Side-chain substitutions in a nanobody against an Aliivibrio protein

The target is a putative DNA-damage-inducible protein from Aliivibrio.

Target sequence: MIYFPYILYKNVLVIYTVNCEVIMRIEMILNSALLPKNGTALIQQEMECRVWQRYPDARIRLRKGTSNHLEIYAPKNDKEAANKLIEEMFNDAEEWLYV

Starting nanobody, numbered sequentially rather than by an antibody scheme: DVQLVESGGGLVQAGGSLRVSCAASGRTSSLNQVGWFRQAPGKEREFVAAITLVVGFTYYADSVKGRFTISRDSAKNTVYLQMNSLKPEDTAVYYCAAAKRITLEYPHLEEKYDYWGQGTQVTVSS

All structures and binding effects described here are computed, and none has been measured.

The first design carries F57H+R101Y. In the starting binder, F57 of CDR2 lies against target M28, L30, N68, H69, L70 and F90, and R101 of CDR3 rests on target N91. The design ranks far lower, with no reliable binding geometry. Polar histidine may suit the largely hydrophobic patch poorly, although R101Y could also contribute.

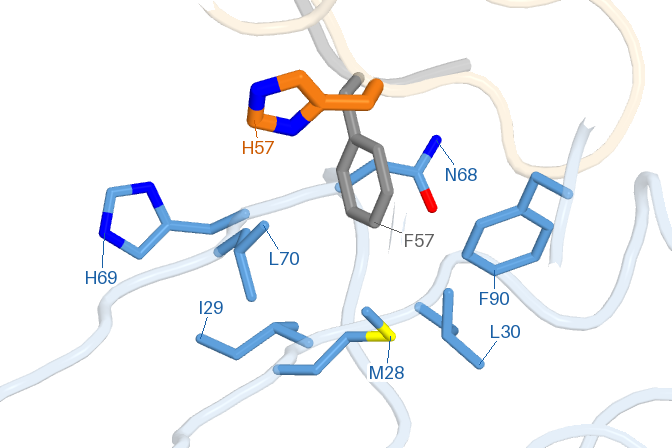
F57H near target M28, L70 and F90, with the old side chain gray, the new one orange and target residues blue. The close-ups each come from a single predicted structure, whose polar contacts are dashed; the text goes by what most predictions agree on, which may be fewer bonds.

N32K+V55I+T103S+E105I also derives from the starting sequence. Binder N32 and T103 graze target N91 and E87 respectively, V55 contacts target L30, N68 and F90, and E105 lies near the similarly charged target E80. Predicted affinity is essentially unchanged, and the parent sequence is kept. K32 forms a salt bridge with target E94 and I105 meets target E80, N83 and K84, but lost packing at binder positions 54, 55 and 102 may offset these gains.

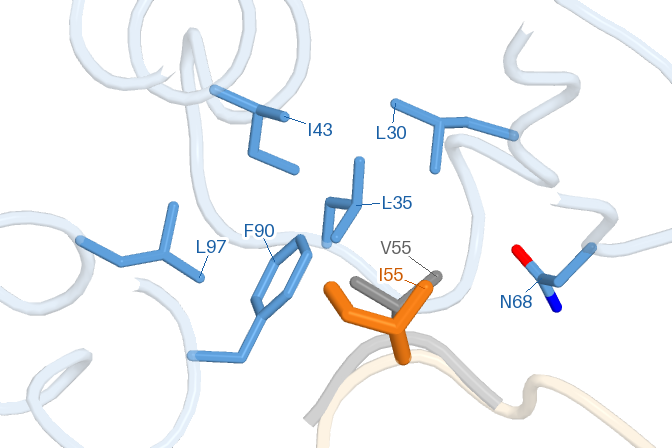
V55I among target L30, N68 and F90.

In T58A+I102R, the original threonine only brushes target N68, whereas the isoleucine packs against target E87 and F90 and hydrogen-bonds through its backbone to target N91. Predicted affinity falls sharply, and no credible complex emerges. The cost of placing a charge against target F90 is a plausible cause.

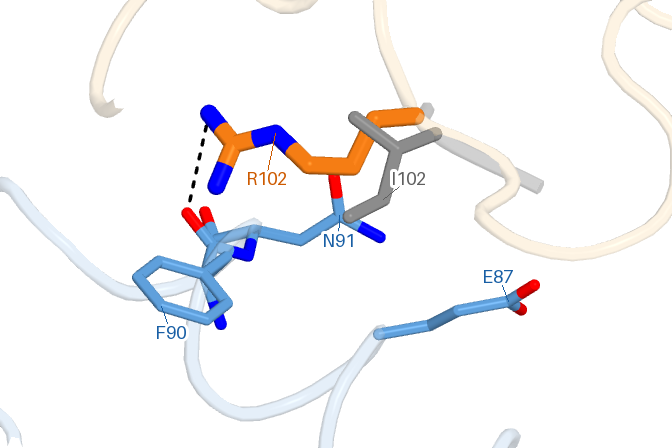
I102R beside target E87, F90 and N91.

L104T+Y106H replaces a leucine lying on target I86 and E87 and a tyrosine that just reaches target E80. This design is expected to be a weaker binder. T104 hydrogen-bonds to target N83 and E87 but leaves I86, while H106 has no stable partner. Polar bonds appear to be a poor exchange for hydrophobic coverage of this helix.

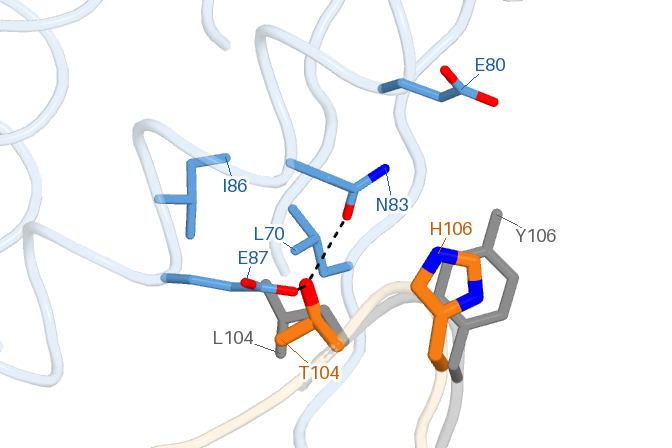
L104T+Y106H with target E80, N83, I86 and E87.

G56L+F57S alters a glycine at the edge of target N68 and the ring covering the patch around target L70 and F90. The result ranks far lower and cannot be placed with confidence. Loss of the ring, crowding at position 56, or both may be responsible.

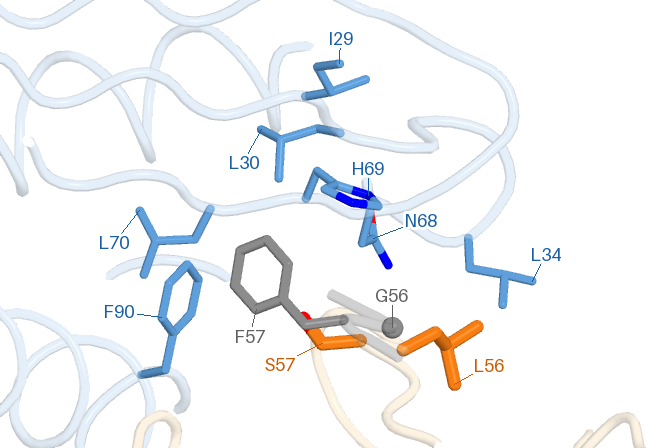
G56L+F57S near target L34, N68, L70 and F90.

I102L+L104F changes the CDR3 residues that cover target I86, E87 and F90. Predicted affinity rises, and this design becomes the parent sequence. L102 keeps the contacts of isoleucine, while F104 additionally reaches target L70, N83 and F90. A ring spanning helix and strand probably helps, though neither substitution is tested alone.

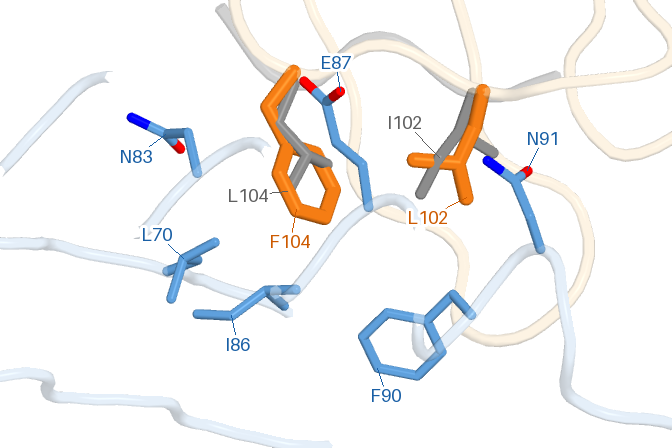
I102L+L104F against target L70, I86, E87 and F90.

The next design is G56A+L102R. In the parent sequence, the G56 backbone bonds to target N68, and L102 lies on target E87 and F90. A much weaker binder is expected. Both new residues retain these contacts, but binder V54 loses target F90, and V55 loses target L30 and its bond to target N68. The added methyl or the charge may unsettle the neighboring CDR2 packing.

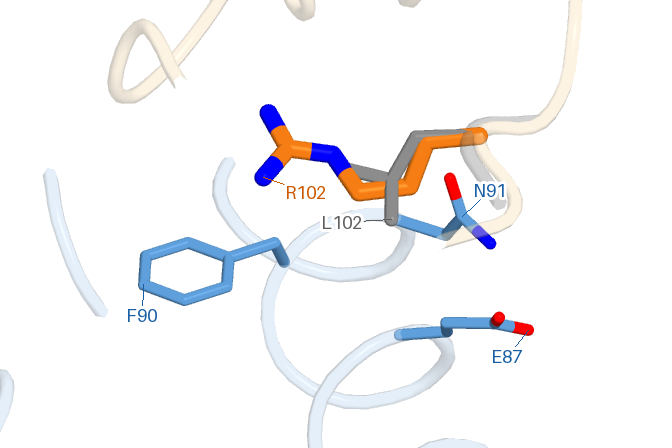
L102R with target E87, F90 and N91.

V54T+R101K exchanges a valine touching target F90 and A93 and an arginine touching target N91. The design ranks lower. K101 preserves its contact, whereas T54 keeps target F90 but loses A93, suggesting that a hydroxyl fits this nonpolar site less well than a methyl.

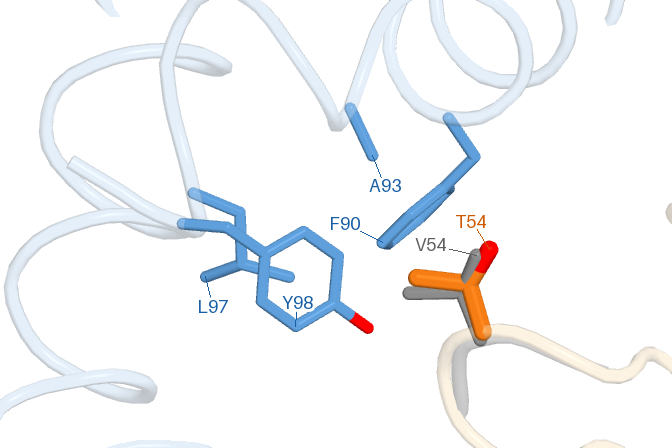
V54T near target F90, A93 and L97.

In N32I+G56K, the replaced asparagine of CDR1 skims target F90 and N91, and the glycine backbone bonds to target N68. Predicted affinity falls steeply, leaving no dependable model of the complex. The CDR2 loop may need the small size or flexibility of glycine, although N32I is not excluded as a cause.

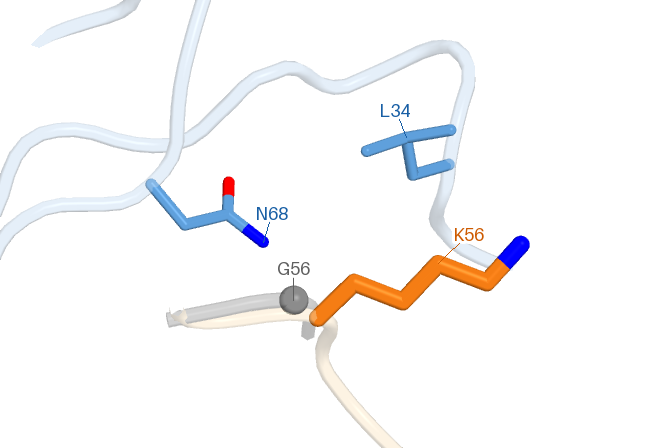
G56K beside target L34 and N68.

N32K+E105L changes the same asparagine along with a glutamate that touches target N83 and sits close to the acidic target E80 and E87. The design is expected to be a stronger binder and becomes the parent sequence. K32 pairs with target E94 and bonds to the target N91 backbone, while L105 rests on target N83 and bonds through its backbone to target E87. Added attraction and relieved repulsion may both contribute. Similar changes brought no gain in the second design, perhaps because of the accompanying substitutions.

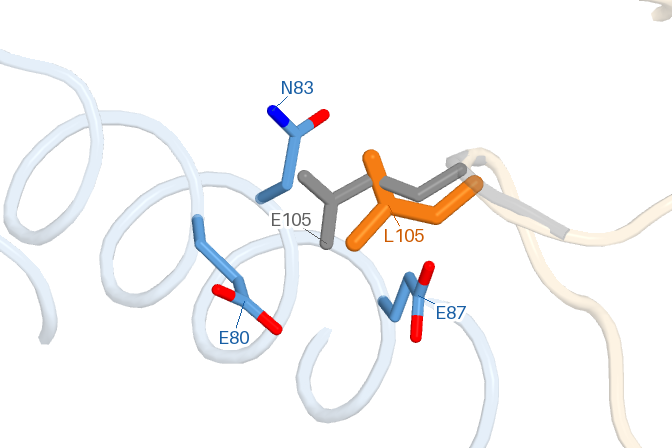
E105L among target E80, N83 and E87.

V54A+F57Y+T103V+F104L spans CDR2 and CDR3. Binder V54, F57 and F104 converge on target F90, both rings also meet target L70, and T103 grazes target E87. This combination ranks far lower and yields no trustworthy pose. Shrinking positions 54 and 104 together may remove too much hydrophobic surface, but individual effects cannot be separated.

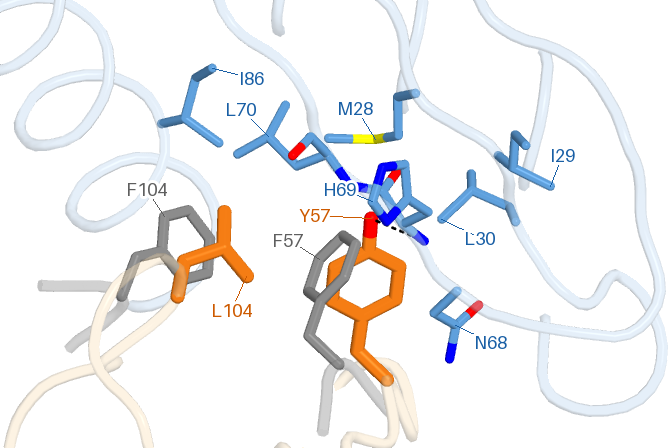
F57Y+F104L near target M28, H69, L70 and I86.

K32T+G56H replaces the lysine engaging target N91 and E94 and the glycine bonded to target N68. Predicted affinity falls markedly. T32 lacks the salt bridge, H56 trades the backbone bond for contact with target L34, and binder L102 leaves target F90. Lost charge pairing and a distorted loop are both plausible explanations.

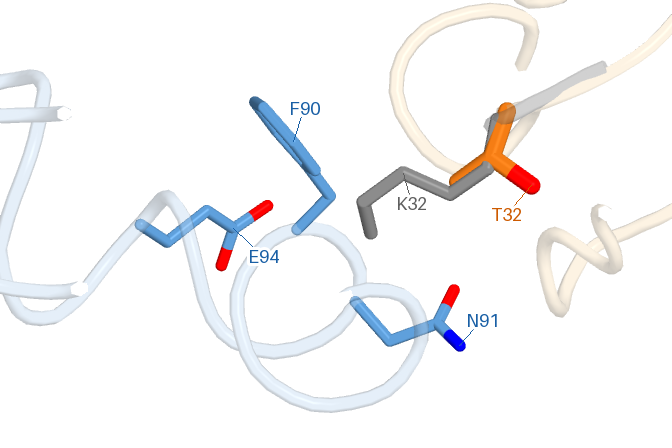
K32T with target F90, N91 and E94.

In V54I+F57Y+A99G+T103S, the outgoing V54 touches target F90 and A93, and F57 covers target M28, N68, H69, L70 and F90. Binder A99 has no persistent contact, and T103 only skims target E87. The design ranks higher and is adopted as the parent sequence. Y57 gives up target L70 and F90 but hydrogen-bonds to the backbone of target I29 and H69. I54 stays on target F90, while G99 and S103 gain no contacts. Binder T58 takes over from V55 in bonding to target N68, F104 reaches target M28, and K32 loses its bond to target N91. Tyrosine probably helps by anchoring CDR2 to the target strands, although its earlier appearance shows that it does not guarantee a gain.

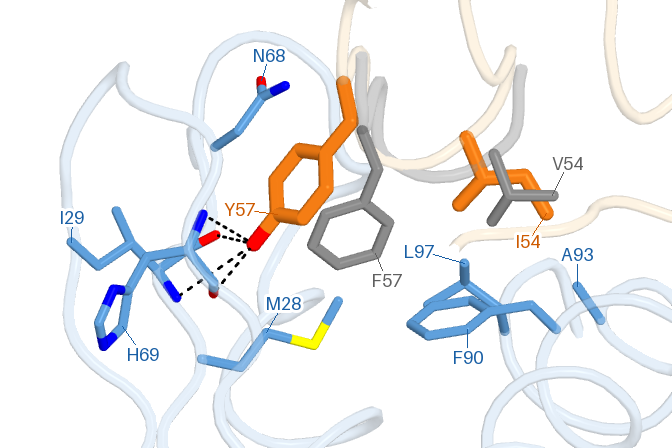
V54I+F57Y among target M28, I29, H69 and F90.

Y57F+S103T+F104L+L105E restores starting residues. It removes the hydroxyl bonded to target I29 and H69, the serine near target E87, the ring on target M28, L70, E87 and F90, and the leucine on target N83. A weaker binder is expected. F57 lacks the strand hydrogen bonds, L104 reaches only target I86 and E87, and E105 returns beside target E80. New bonds from binder T103 and E105 apparently do not compensate.

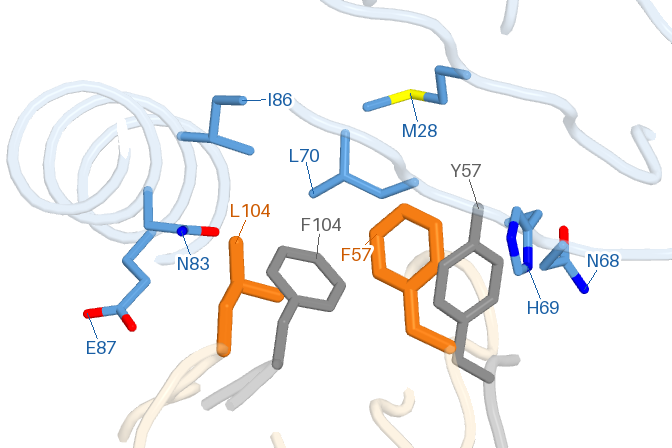
Y57F+F104L with target M28, H69, L70 and E87.

S29W+Y57W+T58R+R101I replaces that same tyrosine, a serine grazing target E94, a threonine bonded to target N68 and the arginine on target N91. Predicted affinity falls substantially. W57 keeps the bond to target I29 but not that to H69, and R58 retains its backbone bond. W29 finds no lasting partner, I101 scarcely reaches target N91, and L102 loses target F90. The bulkier indole may fit the strands less well, though the other substitutions could matter as much.

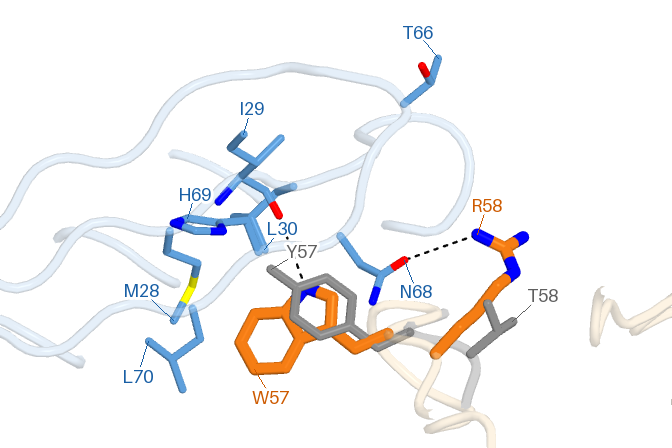
Y57W+T58R near target I29, N68 and H69.

I54L+G56R+L102Y+F104L changes the glycine near target L34 and N68 together with side chains that all contact target F90. The design ranks far lower, and its placement is uncertain. Reshaping this hydrophobic cluster while removing the glycine probably spoils the fit.

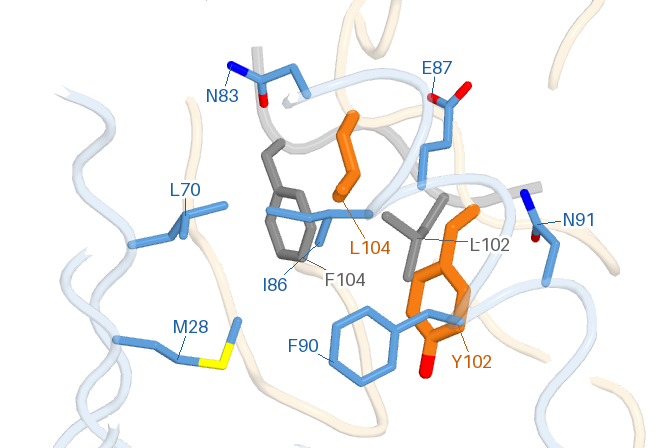
L102Y+F104L beside target L70, E87, F90 and N91.

In K32R+V55I+L102R+L105F, the parent residues contact, in order, target N91, L30 and F90, E87 and F90, and N83. The design is expected to be a far weaker binder. The nanobody shifts, with both arginines pairing with target E94, I55 moving to target Y98, and F105 occupying the patch around target M28 and H69. Binder Y57 is displaced toward target L34 and L35. The new salt bridges seem not to repay the loss of the earlier arrangement.

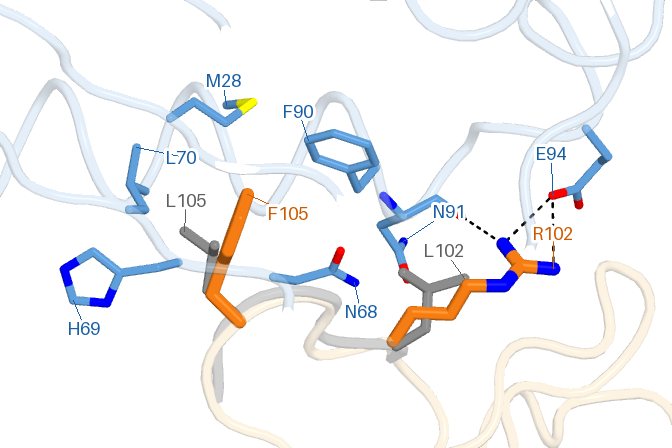
L102R+L105F with target M28, H69, F90 and E94, the old binder overlaid on the new pose.

Y57R+F104Y alters the ring bonded to target I29 and H69 and the ring lying on target M28, L70, E87 and F90. Predicted affinity falls greatly, and no well-defined complex results. Arginine may be unable to reproduce the fit of tyrosine, and a hydroxyl at 104 may be costly to bury.

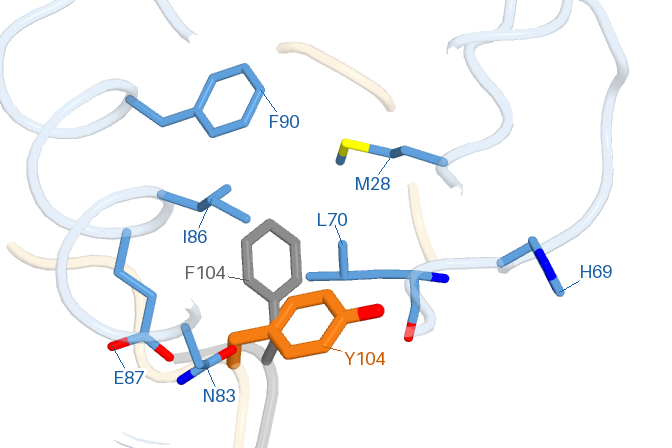
F104Y overlaid on the earlier pose, near target M28, L70 and F90.

V55P+Y59A+K100H+L102M replaces a valine on target L30 and F90, residues that lightly brush target N68 and N91, and the leucine on target E87 and F90. It ranks far lower. P55 keeps its packing and bonds to target N68, but M102 loses target E87, and the hydrogen bonds of binder Y57 and T58 disappear. Proline or the loss of Y59 may reshape CDR2.

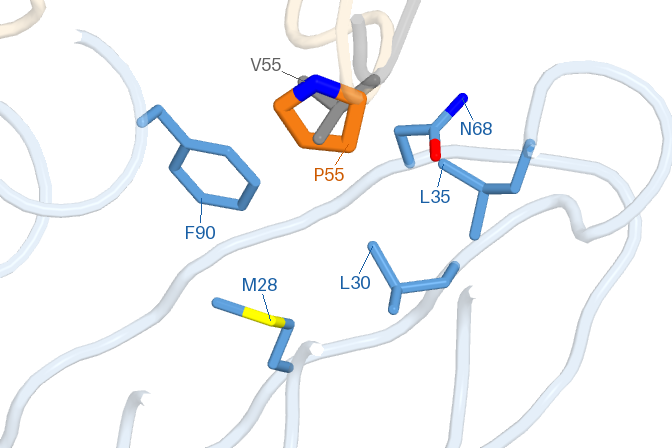
V55P among target L30, N68 and F90.

The best design overall is therefore the thirteenth, which carries N32K+V54I+F57Y+A99G+I102L+T103S+L104F+E105L. It ranks far higher than the starting nanobody, and its interface is predicted with confidence.

Final sequence: DVQLVESGGGLVQAGGSLRVSCAASGRTSSLKQVGWFRQAPGKEREFVAAITLIVGYTYYADSVKGRFTISRDSAKNTVYLQMNSLKPEDTAVYYCAAGKRLSFLYPHLEEKYDYWGQGTQVTVSS

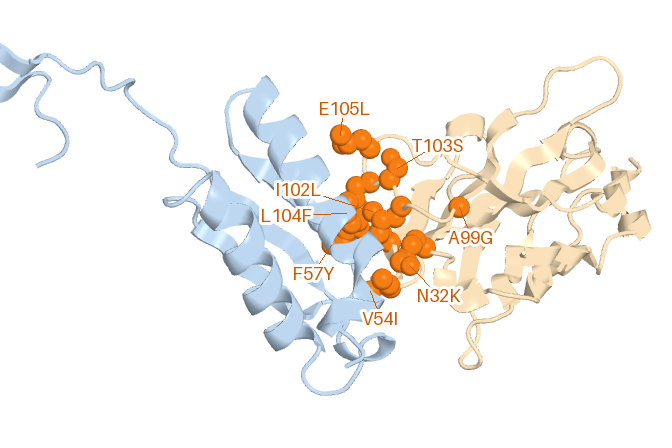
The final complex, with the target pale blue, the binder pale orange and side chains that differ from the start as orange spheres.

The predictions favor a binder that surrounds target F90 with hydrophobic side chains: aliphatic residues at 54 and 55, leucine at 102, and phenylalanine at 104, which also reaches target M28 and L70. They favor tyrosine at 57 for bonding to the backbone of target I29 and H69, with glycine retained at 56 and the backbone of 58 engaging target N68. Along the acidic target helix, the preferred residues are lysine at 32 and arginine at 101 near target N91, and leucine in place of glutamate at 105. Designs rank lower whenever they replace G56, put arginine at 102, shrink position 104 or add polarity there, or carry anything but phenylalanine or tyrosine at 57. Because every design combines substitutions, these preferences are inferred from recurring patterns rather than isolated effects.